# Mutating a nanobody against a phage gp6-like head-tail connector protein

The nanobody covers a mostly helical surface of the phage gp6-like head-tail connector protein. One stretch of this target presents isoleucines and threonines, and beside it a serine-containing helix ends in a glycine-proline loop.

Target sequence: MEQITNDVLEQFKARMRITHSAEDDNLKRLLSFSISAIKSSCGPFDINGTEDTDQRAKELVFERTRYAYNDAVEYFEDNFLSDLTSLGISLITTTTTTMSEG

Starting nanobody: QVQLQESGGGLVQAGGSLRLSCTTSGRLSSNSVISWFRQAPGEEREFVGSIMNGSGVSDYADSVKGRFTISRDNAKNTFYLQMNSLKTEDTAVYYCAAGRLGGRTFSEWFKYWGQGTQVTVSS

Modelled complex:
């Protein structure tokens, strides 16, 4: 039940150079699936967050969504394995350090 | 079920170096994460760093970045923490922990723990 804000949708559409609204519901669905997939592969993040790890996760969400939109999602994880791994390790560091200071 | 054992702790002078070992009871999967923590008396356990078993990608807490390095020896099921330029504030019991990448919670990243090894840095 991932809520996709209009801001996130518009940012993705701008990346894809999509100027119409005919596919907005489908794009939101793909974005929501991608958020869930990246959380499962890497760990927790906030798609609207400002931390470096949130922004890196957002890039990967957008890339996965682009692959899904082009019927190529099966290639995404292999193509981004290094980036997904690096984000996952960074999320462990950030999350663990932040929790110990709270 | 994974069992971990740390070794290599001891007394070292400030500015010196020490290498800790973490031996696992068997081969870990490529998605396994090995982490180091430390705890000084009366303080909360502090994260030191992690390494991904398969890729070897690592990251470190700011307090040790540039001085500590985690590495692995797949042939021996052993992970190392190389500690350089040691300071008296590095004095602590050091623990290794094992878990998996992509978990939702602290308990999945740090599921199995060793018993710890003491490092004492004298001035």
């Amino acid at each position: 039940m991932e809520q996709i804000t209009n801001d996130v949708l518009e940012q993705f559409k701008a990346r894809m150079r999509i100027t119409h609204s005919a596919e907005d519901d489908n794009l939101k669905r793909l974005l929501s699936f991608s958020i869930s997939a990246i959380k499962s592969s890497c760990g927790p993040f906030d798609i609207n967050g400002t931390e470096d790890t949130d922004q890196r996760a957002k890039e990967l969400v957008f890339e996965r969504t682009r692959y899904a939109y082009n019927d190529a999602v099966e290639y995404f994880e292999d193509n981004f394995l290094s980036d997904l791994t690096s984000l996952g390790i960074s999320l462990i560091t950030t999350t663990t350090t932040t929790m110990s200071e709270g | 079920q994974v069992q971990l054992q740390e070794s290599g702790g001891g007394l070292v002078q400030a500015g010196g170096s020490l290498r800790l070992s973490c031996t696992t009871s068997g081969r870990l999967s490529s998605n396994s994460v090995i982490s180091w923590f430390r705890q000084a008396p009366g303080e909360e356990r502090e994260f030191v760093g992690s390494i991904m078993n398969g890729s070897g990608v690592s990251d470190y807490a700011d307090s040790v970045k540039g001085r500590f390095t985690i590495s692995r020896d797949n042939a021996k099921n052993t992970f190392y923490l190389q500690m350089n330029s040691l300071k008296t504030e590095d004095t602590a019991v050091y623990y290794c922990a094992a878990g998996r990448l992509g978990g939702r919670t602290f308990s999945e990243w740090f599921k199995y723990w060793g018993q710890g090894t003491q490092v004492t840095v004298s001035s």

All structures and effects described here come from computation, not from laboratory measurement. Numbering is sequential along each chain, and residues belong to the nanobody unless marked as the target's.

At the start, Val33 in CDR1 lies against target Ile89 and Ile92, while framework Phe37 and Phe47 cover target Thr96. In CDR2, Met52 and Val57 meet target Thr85 and Ile89, and Asp59 hydrogen-bonds to target Thr93. CDR3 contributes Leu101, Phe106, Trp109 and Phe110. Each design is built from, and compared with, the best so far, called the working design.

## Ser58Leu/Gly102Thr/Phe110Tyr

The predicted effect is strongly negative, and no reliable complex emerges. In the starting design, Ser58 grazes target Ile89, Gly102 skims target Lys39 through Gly43, and Phe110 rests on target Ile92 and Thr96. All three mutations add bulk, so crowding is plausible at any of them. The start remains the working design.

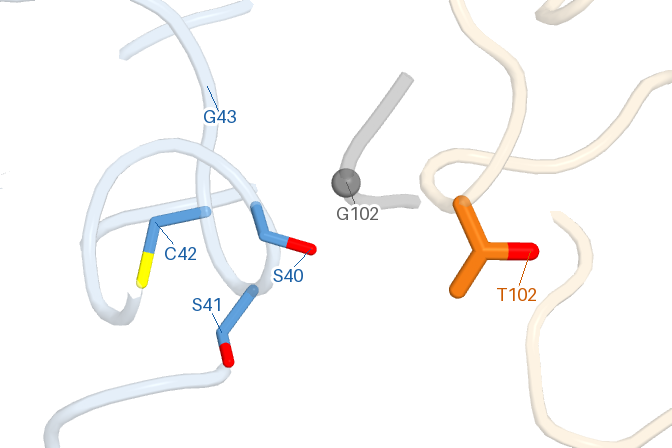
Gly102Thr is overlaid on the earlier pose near target Ser40 to Gly43, with the old side chain gray, the new one orange and target residues blue. The close-ups each come from a single predicted structure, whose polar contacts are dashed; the text goes by what most predictions agree on, which may be fewer bonds.

## Ser55Thr/Gly102Ala/Gly103Pro

These mutations have a large negative effect and are dropped. The original glycines run along the end of the target helix, and Ser55 lightly touches target Thr85. Alanine and proline restrict the backbone, perhaps excluding a shape CDR3 needs, though there is no dependable pose to check.

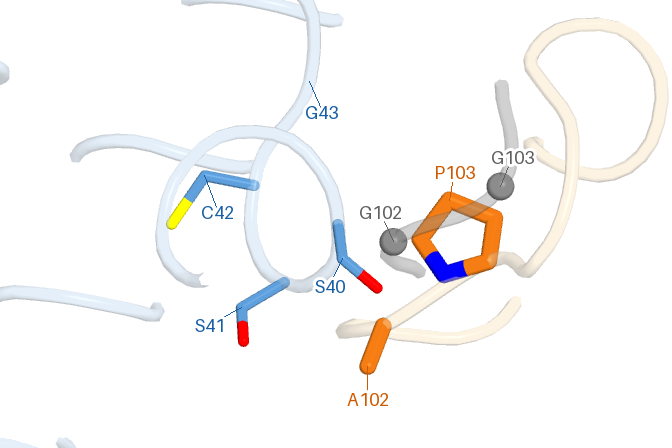
Gly102Ala and Gly103Pro are shown with target Ser40 to Gly43.

## Arg104Tyr/Phe106Ile/Trp109Ile

A strongly positive predicted effect makes this the working design. Arg104 had no stable contact, whereas Tyr104 lies against target Pro44, and aromatic rings often pair well with proline. Ile106 keeps the contact with target Thr96. Ile109 retains target Ile92 but gives up target Pro44 and Thr95, and Phe110 loses target Thr96. The tyrosine may outweigh these losses, but its contribution is not isolated.

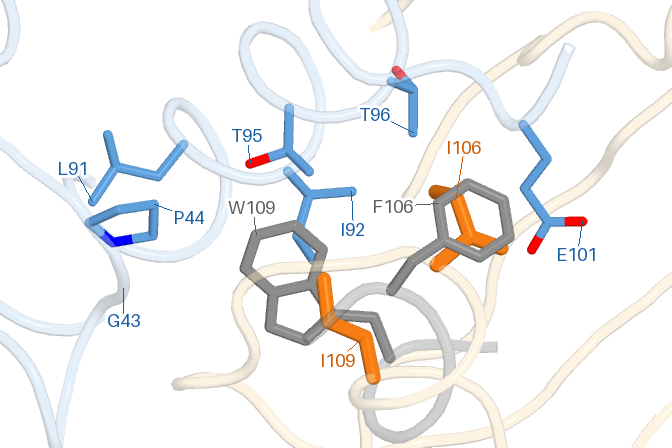
Trp109Ile and Phe106Ile appear near target Pro44, Ile92, Thr95 and Thr96.

## Gly102Arg/Tyr104Phe

Here the effect is strongly negative, so neither mutation is kept. The nanobody can no longer be placed with confidence. Phenylalanine preserves the ring that met target Pro44, which makes the long, charged arginine, introduced near target Lys39, the likelier cause.

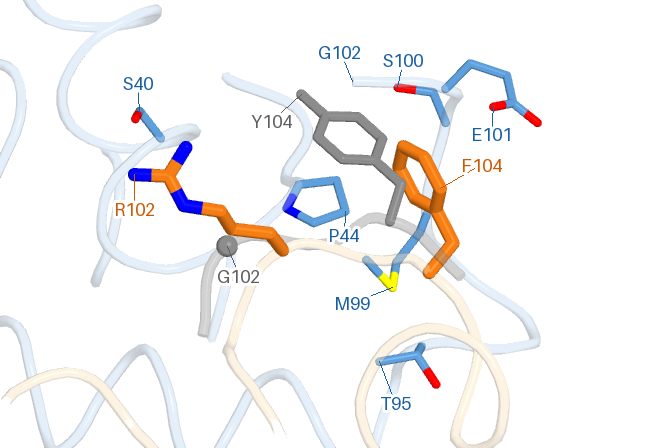
The nanobody's Tyr104Phe and Gly102Arg are drawn with target Ser40, Pro44 and Thr95.

## Met52Val/Gly102Leu

The working design stands, because this pair is strongly negative. Valine shortens a side chain that reached target Thr85 and Ile89, while leucine adds volume where glycine skimmed the target. Either could explain why no convincing pose appears.

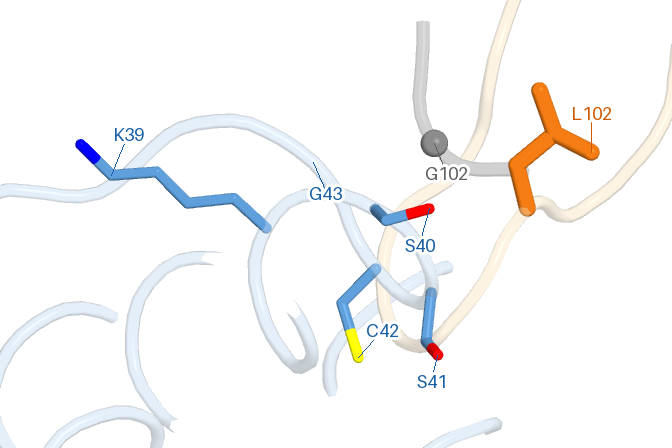
Gly102Leu is superimposed on the earlier pose beside target Lys39 to Gly43.

## Met52Tyr/Asp59Tyr/Gly102Met

The prediction is again strongly negative, and the design is set aside. It replaces the carboxylate that bonded to target Thr93 and enlarges two other interface residues. Without a trustworthy complex, lost hydrogen bonding cannot be told apart from crowding.

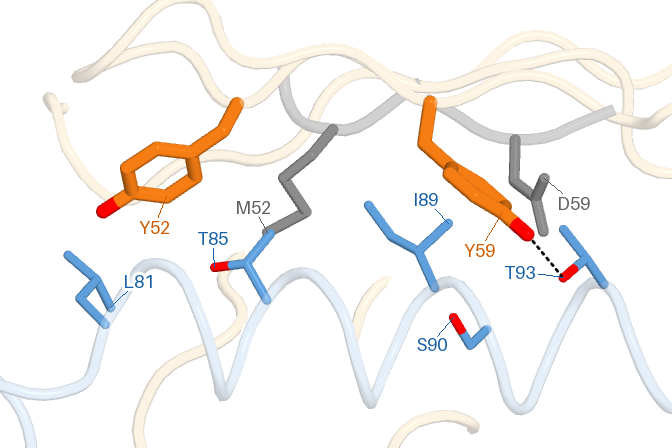
Asp59Tyr and Met52Tyr are shown with target Thr85, Ile89 and Thr93.

## Ser55Arg/Tyr104Arg

This pair has a negative predicted effect and is not retained. Arg55 reaches target Leu81 and Thr85, where serine only brushed the latter, and Val57 gains target Ser86. Arg104, however, merely grazes target Pro44 and Thr95. The extra CDR2 contacts apparently do not repay the loss of the tyrosine's packing.

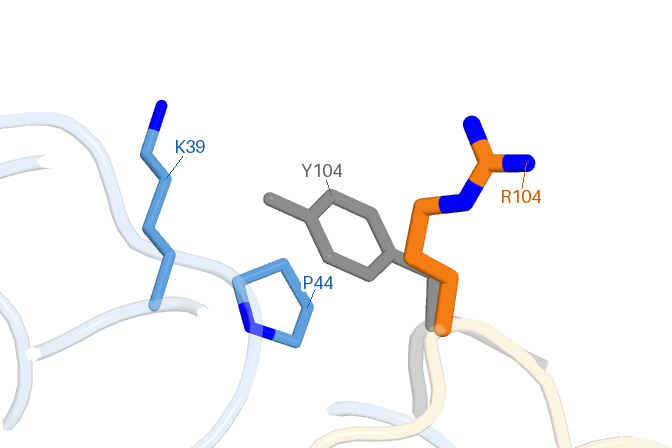
Tyr104Arg appears beside target Lys39 and Pro44.

## Ser58Phe/Asp59Thr/Ile106Gln

A large negative effect leaves the working design unchanged. The pose is uncertain, but each mutation has a possible cost. Phenylalanine adds bulk near target Ile89, threonine may miss aspartate's bond to target Thr93, and glutamine puts a polar group where isoleucine met target Thr96.

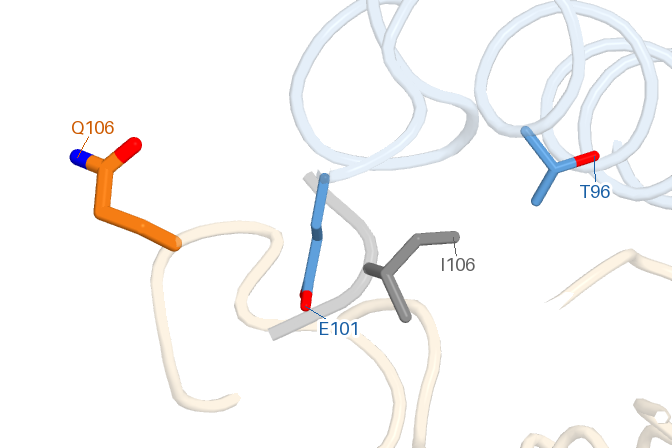
Ile106Gln is laid onto the earlier pose near target Thr96 and Glu101.

## Ser58Trp/Asp59His/Tyr104Phe

This design is also strongly negative and is discarded. No reliable pose results. Position 104 loses only a hydroxyl, so suspicion falls more on CDR2, where Ser58 and Asp59 again change together beside target Ile89 and Thr93. A role for the hydroxyl cannot be excluded.

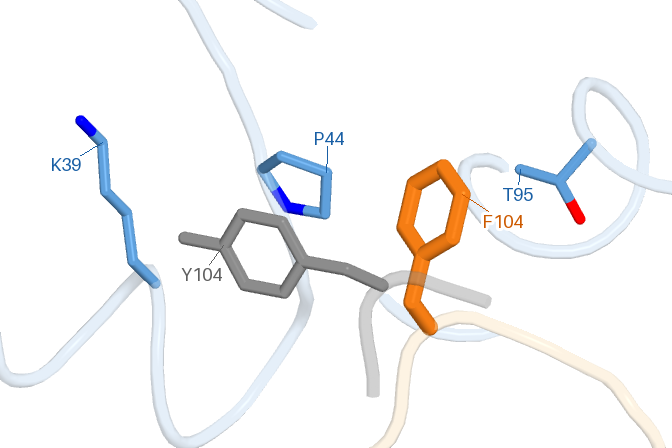
Tyr104Phe is drawn with target Lys39, Pro44 and Thr95.

## Met52His/Ile106Thr

The predicted effect is positive, and both mutations enter the working design. His52 covers target Thr85 and Ile89 as methionine did, and its polar ring may suit this partly polar patch. Position 106 shifts from target Thr96 to Thr95, while Leu101 regains its starting contact with target Ile89. These small rearrangements do not reveal which mutation helps.

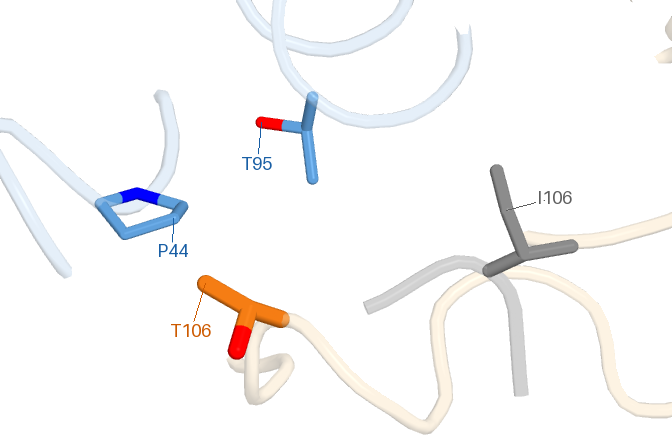
Ile106Thr is shown near target Pro44 and Thr95, with the old nanobody laid onto the new pose.

## Ser50Ile/Ser58Met/Gly102His

Together these have a strongly negative effect, and none is carried forward. All three original residues touched the target lightly, Ser50 at target Ile89 and Ile92. The absence of a credible pose suggests that light contact need not mean spare room.

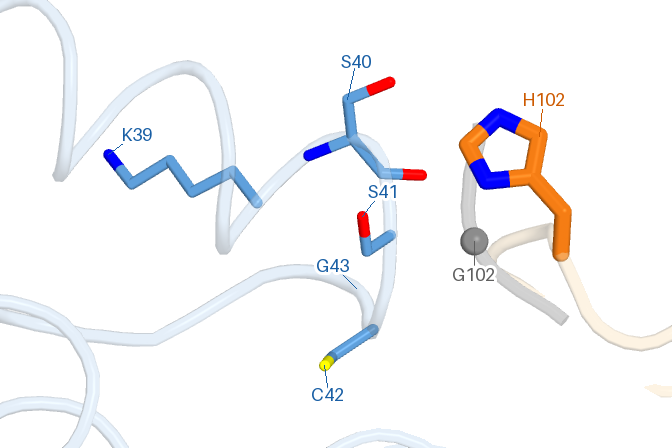
Gly102His appears with target Lys39 to Gly43.

## His52Phe/Val57Ile/Ser58Thr

The outcome is strongly negative, so the working design holds. His52 and Val57 share target Thr85 and Ile89, and Ser58 borders the same patch. Modest enlargements may add up among neighbors, or histidine's polarity may matter, but the pose is too uncertain to decide.

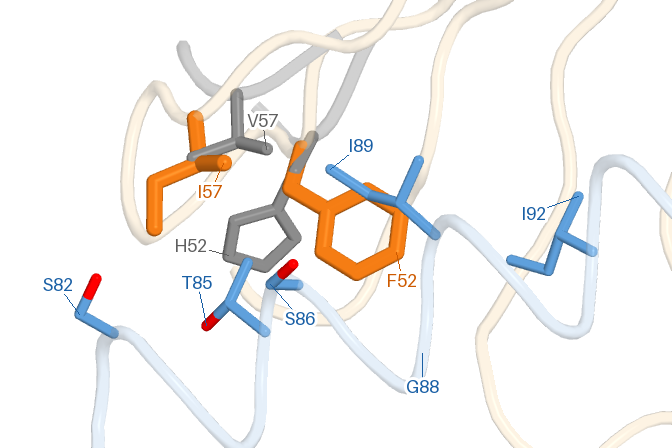
Val57Ile and His52Phe are drawn near target Thr85, Ser86 and Ile89.

## His52Tyr/Val57Met/Tyr104Met

With a negative predicted effect, this design is passed over. Tyr52 keeps target Thr85 and Ile89, so a large ring can fit there. Met57 keeps target Thr85 but trades target Ile89 for Ser86. Met104 contacts target Pro44, whereas the working design's tyrosine also covers target Gly43. Poorer packing at either position could account for the decline.

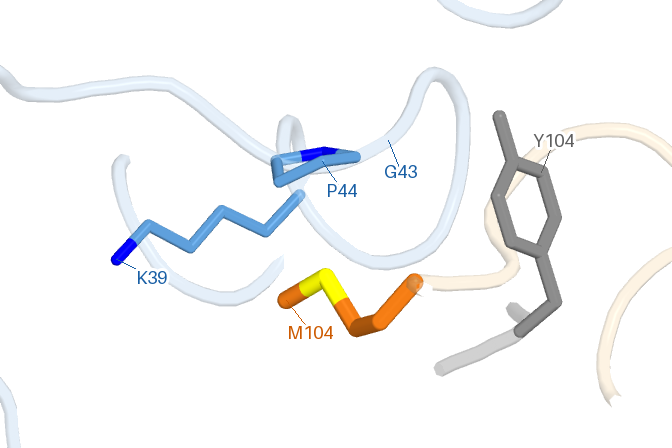
Tyr104Met is shown with target Lys39, Gly43 and Pro44, the old nanobody overlaid on the new pose.

## Ile34Leu/Gly56Asp/Ile109Trp

The effect is positive, and this becomes the working design. Ile109 had come to rest on target Thr95 alone, whereas the restored tryptophan spans target Pro44, Leu91, Ile92 and Thr95. Tyr104 moves from target Pro44 to Ser36, and Gly103 gains a backbone-to-backbone hydrogen bond with target Lys39.

Positions 34 and 56 make no lasting target contact before or after. The broad indole, bridging loop and helix, is therefore the likeliest contributor, although indirect effects remain possible. The earlier design that removed it may have improved despite that loss.

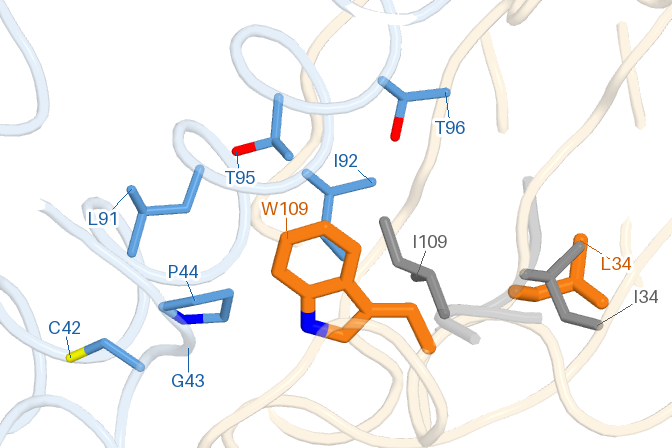
Ile109Trp and Ile34Leu appear with target Pro44, Leu91, Ile92 and Thr95.

## Val57Thr/Gly102Glu

The predicted effect is large and negative, and both mutations are dropped. Threonine brings a hydroxyl to a contact with hydrophobic target Ile89. Glutamate adds bulk and charge next to Gly103 and its backbone bond. Either might explain the lack of a well-defined complex.

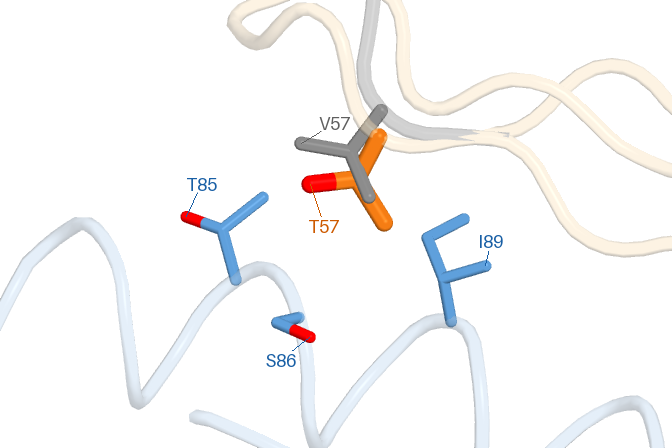
Val57Thr is overlaid on the earlier pose near target Thr85, Ser86 and Ile89.

## His52Phe/Thr105Pro

This pair proves strongly negative and is not adopted. Phenylalanine removes the polar ring atoms near target Thr85, and proline constrains CDR3 where Thr105 grazed target Pro44. With no dependable pose, the cause stays open.

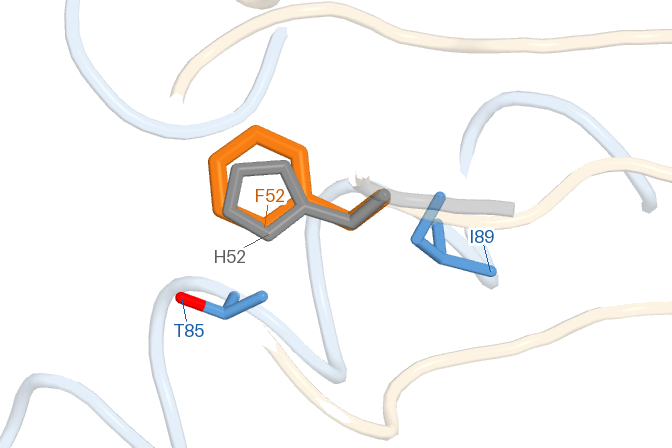
His52Phe is superimposed on the earlier pose beside target Thr85 and Ile89.

## What the target wants from a binder

The best design overall carries Ile34Leu/Met52His/Gly56Asp/Arg104Tyr/Phe106Thr. It ranks far above the start, and its interface is predicted with confidence.

Final nanobody: QVQLQESGGGLVQAGGSLRLSCTTSGRLSSNSVLSWFRQAPGEEREFVGSIHNGSDVSDYADSVKGRFTISRDNAKNTFYLQMNSLKTEDTAVYYCAAGRLGGYTTSEWFKYWGQGTQVTVSS

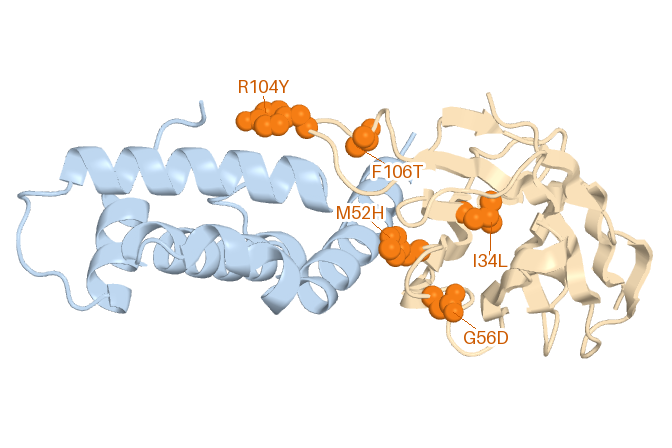
The whole final complex shows the target in pale blue and the nanobody in pale orange, with side chains that differ from the start as orange spheres.

The predictions favor a hydrophobic cover for target Ile89, Ile92 and Thr96, supplied by aliphatic Val33, Val57 and Leu101 and aromatic Phe37, Phe47 and Phe110. Alongside it, they favor histidine at 52 against target Thr85 and Ile89, and aspartate at 59 to bond with target Thr93.

In CDR3, the favored arrangement has tryptophan at 109 bridging the target's loop and helix, and tyrosine at 104 against target Ser36 and Lys39. Glycines at 102 and 103 appear to allow a close approach, with the Gly103 backbone bonding to those of target Lys39 and Ser40.

The predictions argue against replacing Gly102 or Asp59, enlarging Ser58, placing phenylalanine at 52 or 104, or putting proline at 103 or 105. Every design with such a change is strongly negative, though none tests it alone. The most repeated warning concerns Gly102, where small, large and charged replacements all accompany the loss of a reliable predicted complex.